The nanobody covered a largely hydrophobic surface on a carrier domain-containing protein from Paenibacillus. Helices supplied leucine, isoleucine and methionine side chains, and a neighboring loop added aromatic rings and acidic groups.

Target sequence: MYDKIVDILCAIKEDQPELRQSLSPATDLNNDIGLDSLQMIQFMLKVEDQLNVAIDYDQFDYEHLESIETFISFLKSCQSQAQPLYEDVKQ

Starting nanobody sequence: EVQLVESGGGLVQPGGSLRLSCAASGFIMNFFSISWVRQAPGKGLEWIGRIDALGETSYNPSLESLVTISRDNSKNTLYLQMNSLRAEDTATYYCARESRPFSSGGIDGLAYWGQGTTVTVSS

Structure prediction before any mutation:
């Protein structure tokens, strides 16, 4: 999961080819990378798409961005407790 | 748990100014469009405006000259600045969040509401 998150970050920050070397599990996603508002939205959408996870934004808080490691722990909680959206099925 | 709490309401004289606050908890405010909506006594809901996930504001054209919406992400708080207040601005003021992230809808897309804060404009 860490390697995929790093790949997504590097794809968004393609003007920073040395970014991969500076990233670690302790990297603060909000403060250490310099994602602007659009890039942060792109990051979150790419995470959902490429990691096949439905993020629970009602449980997602700033503490989950404090490190890549903390973010991964949150994503794993979303995978184990994913609630599929159903419409009622007619019998 | 998603919560929105409005504050800053009260009695204000005509021509005065007031800033309302909306304290958000249980979610990252930056991922959602959040609106201010008001309801005058005996009237329906009137949409005032919103700030979206990109930080762009949109306003009801009839109120645009009187109001400013801003956000302080470090406090997870939304503000409504109101100027040149009149008696017709007497209302309960609500903040309300869209159900889905990264989208903007009208008043019908607002899923989470605060309790409201009451503003009375009277001499």

Every complex described here was modeled, and every binding outcome was predicted from those models rather than measured. Residues are numbered sequentially along each chain, not by an antibody scheme.

At the start, the binder's first recognition loop, CDR1, laid Ile28, Phe31 and Phe32 across this surface. In CDR2, Leu54 met target Leu38 and Ile41. CDR3 added packing through Pro101 and Phe102, while its Arg97 and Tyr112 made polar bonds to target Asp58.

## Design 1: G26R

G26R probably made no difference to predicted binding. Binder Gly26 only grazed the target loop from Tyr57 to Phe60. Arginine brushed target Asp58, Phe60 and Asp61 but formed no salt bridge with either acid. The starting design was kept.

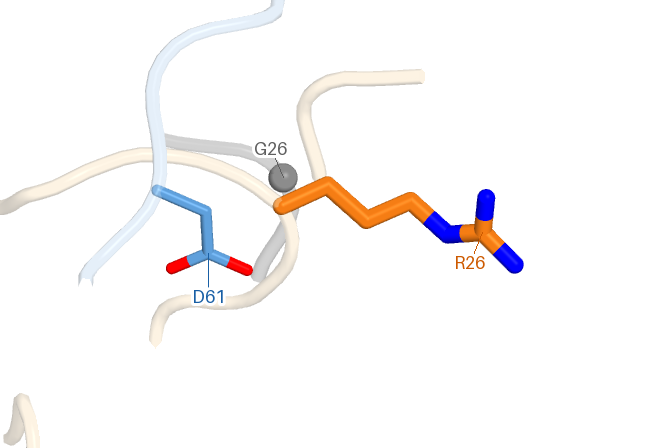
G26R beside target Asp61, with the old residue in gray, the new one in orange and the target in blue. In every panel, a dashed line is a polar contact in that particular model; the discussion ignores those that don't recur across predictions.

## Design 2: F27M

The F27M variant was set against the starting design, and its predicted binding was indistinguishable. Phenylalanine and methionine both skimmed the target around Phe60 and Asp61. A backbone hydrogen bond appeared between binder Asn73 and target Tyr62 without evident benefit, so Phe27 stayed.

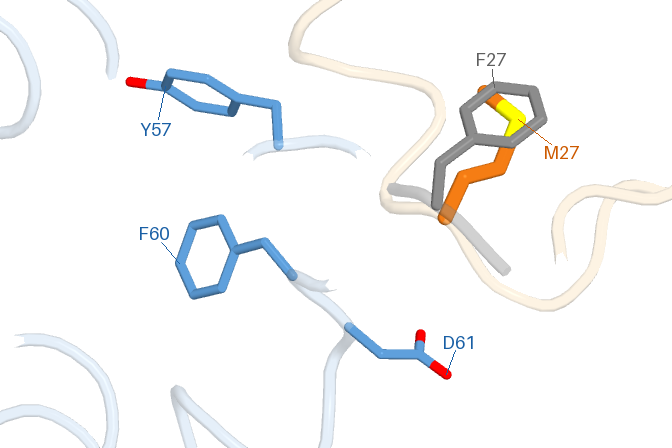
F27M with target Tyr57, Phe60 and Asp61.

## Design 3: D108S

Once D108S was introduced, the binder was predicted to be neither tighter nor weaker. Neither aspartate nor serine at this CDR3 position kept a lasting contact with the target, which may be why removing the charge mattered little. The swap was dropped.

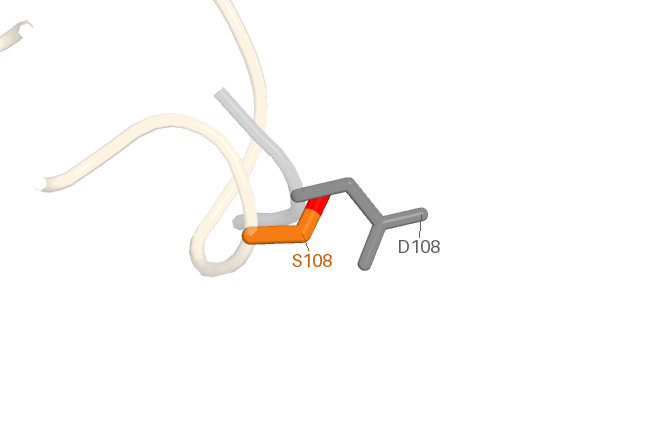
D108S, with no target residue near enough to draw.

## Design 4: F32I

F32I versus the starting design gave the predicted advantage to the starting design. Binder Phe32 had rested against target Tyr57, whereas the isoleucine variant could not be placed reliably. A branched side chain may be a poor substitute for a flat ring against tyrosine.

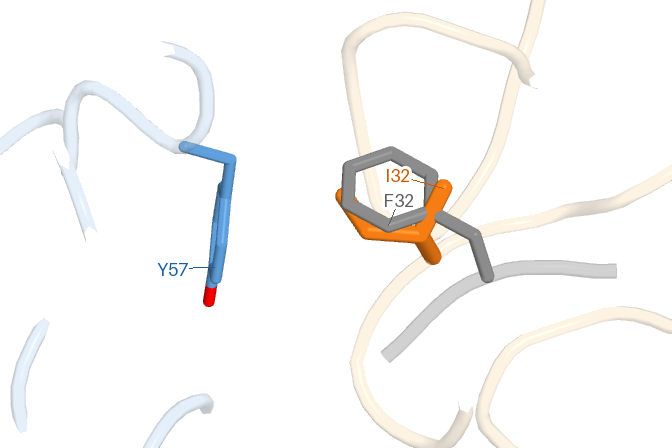
F32I with target Tyr57.

## Design 5: N30Y

N30Y probably improved binding, according to the models. In CDR1, Asn30 had hardly reached target Tyr62, but tyrosine packed against it and against target Ser37 and Met40. Target Ile41 also traded binder Leu54 for Phe31 as a partner. The larger ring plausibly covered surface that asparagine left open, and this became the best design so far.

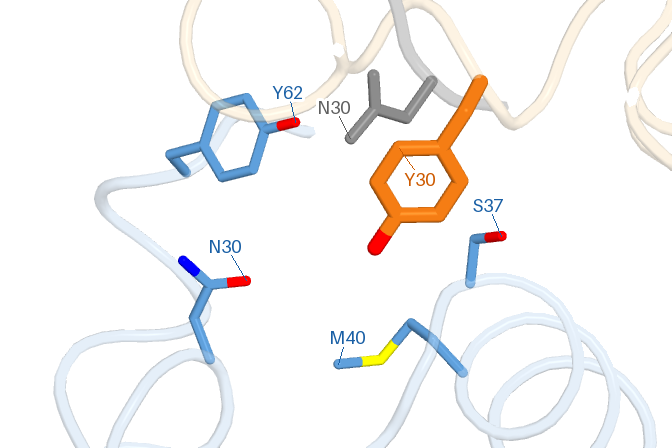
Binder swap N30Y with target Ser37, Met40 and Tyr62.

## Design 6: F31Y

Set against the best design so far, the F31Y variant was far inferior in predicted binding. Binder Phe31 had nestled among target Met40, Ile41, Met44, Tyr57 and Phe60. Tyrosine yielded no dependable complex, suggesting that this greasy pocket could not accommodate an added hydroxyl.

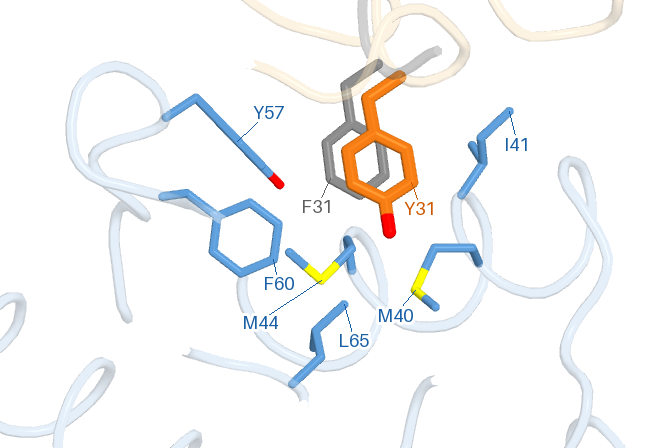
F31Y among target Met40, Ile41, Met44, Tyr57, Phe60 and Leu65.

## Design 7: I28L

With I28L introduced, the nanobody became a much weaker binder in the models. Its Ile28 had lain against target Phe60, Asp61 and Tyr62, while the variant's placement was uncertain. Leucine matches isoleucine in size but branches differently, so shape presumably mattered here.

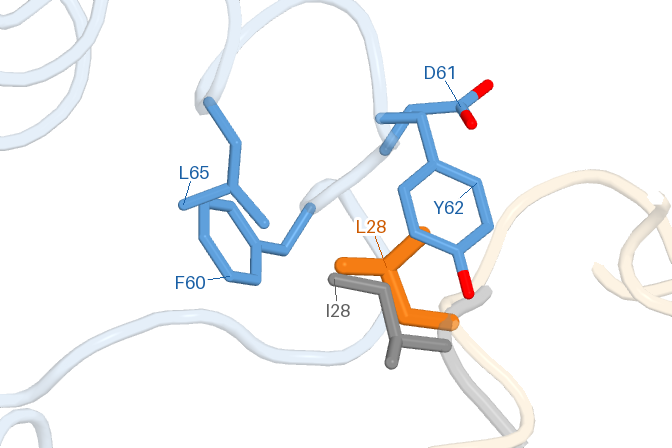
I28L with target Phe60, Asp61, Tyr62 and Leu65.

## Design 8: G26R

G26R versus the best design so far, which now carried Tyr30, gave the predicted advantage to the variant. Glycine and arginine both only brushed target Asp58, Phe60 and Asp61. A positive charge near these acids might help, but the contacts explained neither the gain nor the earlier tie. Arg26 was carried forward with Tyr30.

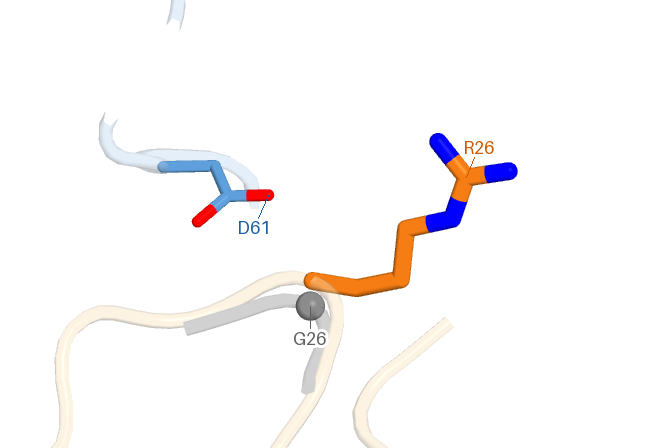
G26R with target Asp61.

## Design 9: Y30F

Y30F was predicted to impair binding severely. In the best design so far, Tyr30 packed against target Ser37, Met40, Ile41 and Tyr62. Phenylalanine lost Tyr62, and target Ile41 switched from binder Phe31 back to Leu54. The hydroxyl may have extended or oriented the ring, although no hydrogen bond was seen.

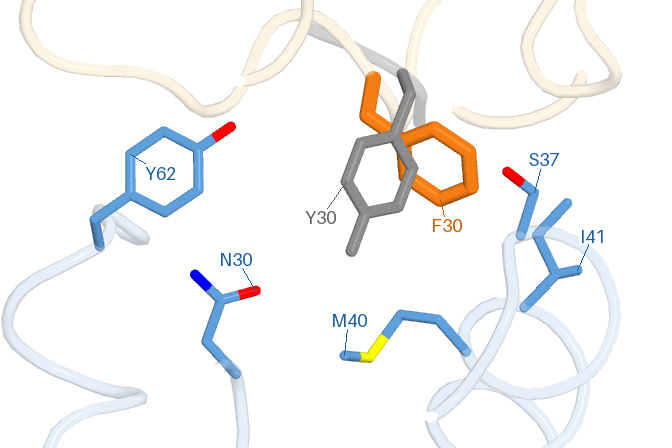
Y30F with target Ser37, Met40, Ile41 and Tyr62.

## Design 10: F32Y

The F32Y variant was compared with the best design so far, and its computed binding was far inferior. Binder Phe32's packing against target Tyr57 gave way to a hydrogen bond with that residue's backbone. The new bond apparently could not repay the lost packing or the cost of stripping water from a hydroxyl.

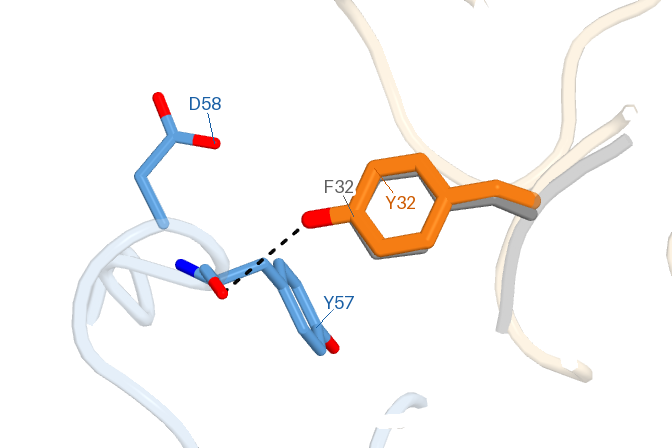
F32Y with target Tyr57 and Asp58.

## Design 11: F31L

Once F31L was introduced, predicted binding became much weaker. Leucine still reached target Tyr57 and Phe60 but lost the helical Met40, Ile41 and Met44. It seemed too small to span the pocket, and a new backbone hydrogen bond between binder Phe27 and target Asp61 did not compensate.

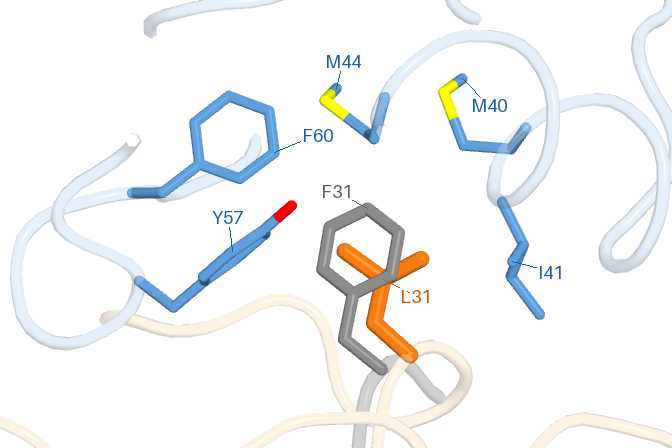
F31L among target Met40, Ile41, Met44, Tyr57 and Phe60.

## Design 12: F31P

Between F31P and the best design so far, predicted binding heavily favored the latter. Proline removed the aromatic ring that bridged the target's helix and loop, and no trustworthy complex emerged. Its constrained backbone may also have distorted CDR1.

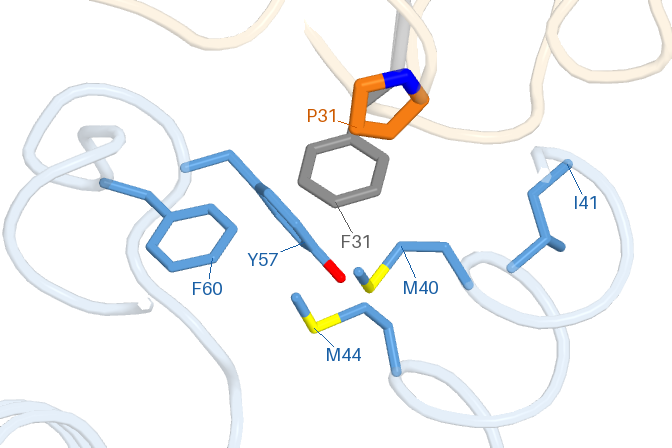
F31P among target Met40, Ile41, Met44, Tyr57 and Phe60.

## Design 13: Y30L

Y30L probably impaired binding, the models indicated. Like phenylalanine, leucine kept target Ser37, Met40 and Ile41 but missed Tyr62, again suggesting that this reach mattered. Binder Tyr112 also lost its hydrogen bond to target Asp58. The contacts did not explain why leucine cost less than phenylalanine.

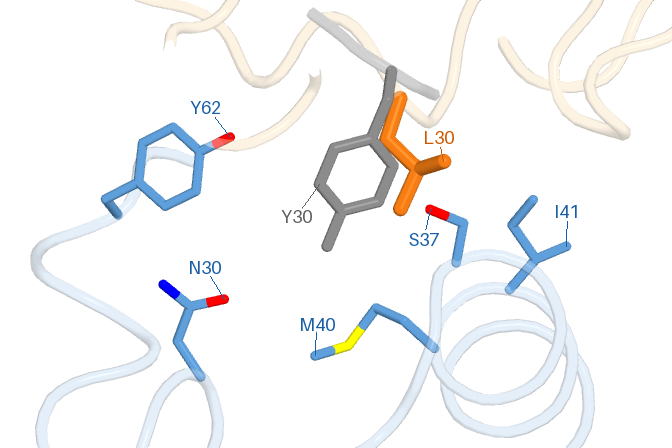
Y30L with target Ser37, Met40, Ile41 and Tyr62.

## Design 14: F27R

Weighed against the best design so far, the F27R variant showed far inferior modeled binding. Binder Phe27 had only skimmed target Tyr57, Phe60 and Asp61, yet arginine left the binder without a reliable placement. Since methionine had been tolerated earlier, a hydrophobic residue here may support the shape of CDR1.

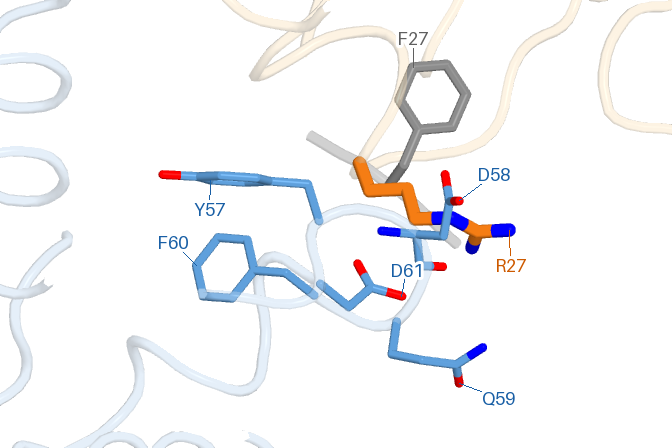
F27R beside the target loop from Tyr57 to Asp61.

## Design 15: I28L

When I28L was introduced with Arg26 present, the nanobody again became a much weaker predicted binder. Isoleucine's fit against target Phe60, Asp61 and Tyr62 gave way to an uncertain complex, reinforcing the inference that the branch position mattered.

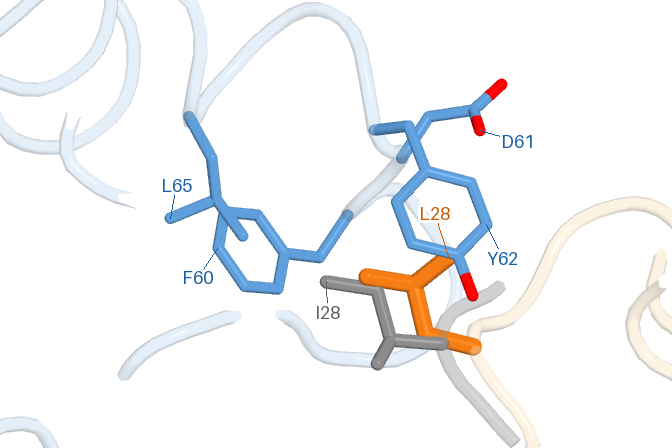
I28L beside target Phe60, Asp61, Tyr62 and Leu65.

## Design 16: L54F

L54F versus the best design so far ended with the variant ahead in predicted binding. At this CDR2 position, both side chains leaned on target Leu38. The broader ring may have covered that helical leucine more fully, though the unchanged partner left the reason open. Phe54 was carried forward with Arg26 and Tyr30.

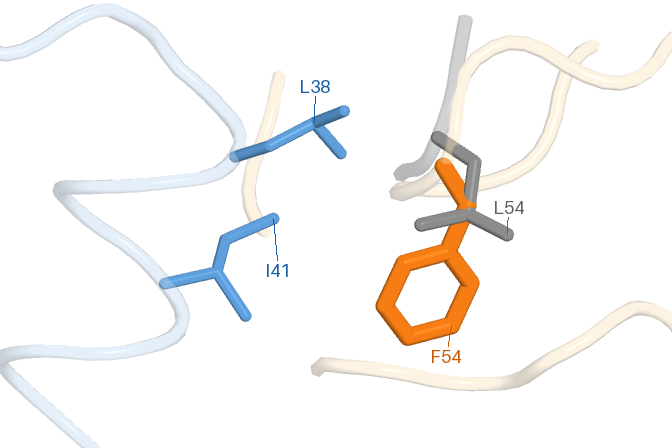
L54F with target Leu38 and Ile41.

## Design 17: R26T

R26T probably left predicted binding unchanged. Threonine grazed target Asp58, Phe60 and Asp61 just as arginine had, so a positive charge appeared dispensable in this background. The binder kept Arg26.

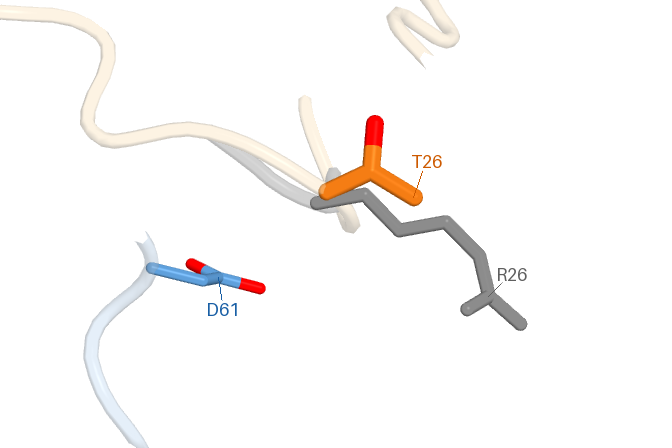
R26T with target Asp61.

## Design 18: R97H

The R97H variant was set against the best design so far, and its predicted binding was far inferior. In CDR3, Arg97 had formed a salt bridge with target Asp58, whereas the variant settled into no convincing arrangement. Histidine, shorter and mostly neutral, was unlikely to sustain that bridge.

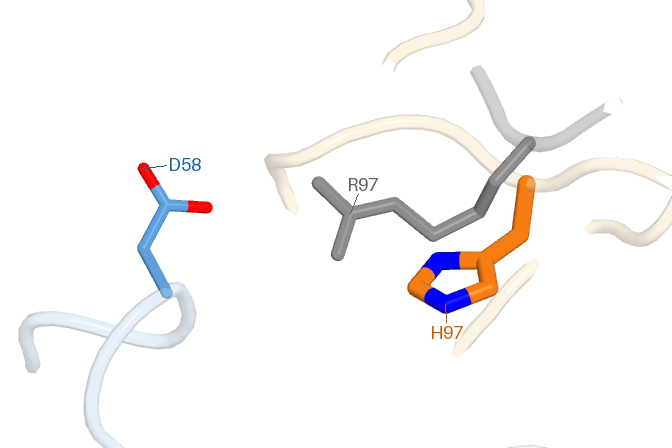
R97H with target Asp58.

## The resulting design

The best design overall carried G26R/N30Y/L54F. It was predicted to bind far better than the start, with moderate confidence in its modeled interface.

Final sequence: EVQLVESGGGLVQPGGSLRLSCAASRFIMYFFSISWVRQAPGKGLEWIGRIDAFGETSYNPSLESLVTISRDNSKNTLYLQMNSLRAEDTATYYCARESRPFSSGGIDGLAYWGQGTTVTVSS

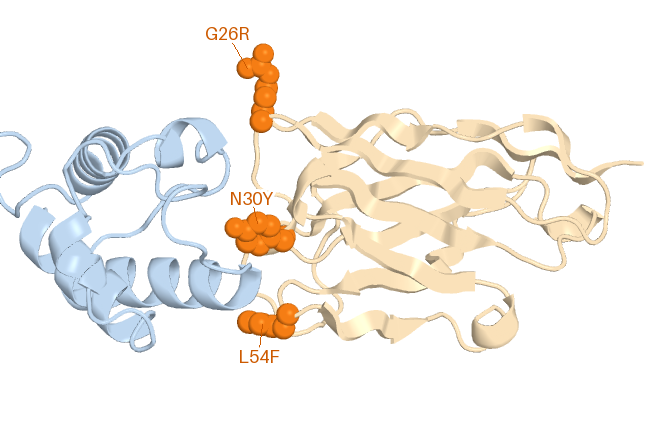
The whole final complex, with the target in pale blue, the binder in pale orange and the G26R/N30Y/L54F side chains as orange spheres.

The predictions favored a binder whose CDR1 fitted the hydrophobic surface closely. That meant Phe31 spanning the pocket between helix and loop, Tyr30 reaching from target Ser37 and Met40 to Tyr62, Ile28 against target Phe60 through Tyr62, and Phe32 on target Tyr57. Beyond CDR1, they favored Phe54 over target Leu38 and a long, positive Arg97 opposite target Asp58. Binder Asn76, Pro101, Phe102 and Tyr112 also made contacts but were never varied.

Binder positions 26 and 108 were more forgiving, and the differing results for G26R suggested that a neutral swap can merit a retest after its surroundings change. The models argued against adding hydroxyls or removing aromatic rings at binder positions 31 and 32, shifting the branch at 28, giving up tyrosine at 30, placing arginine at 27, or losing the salt bridge at 97.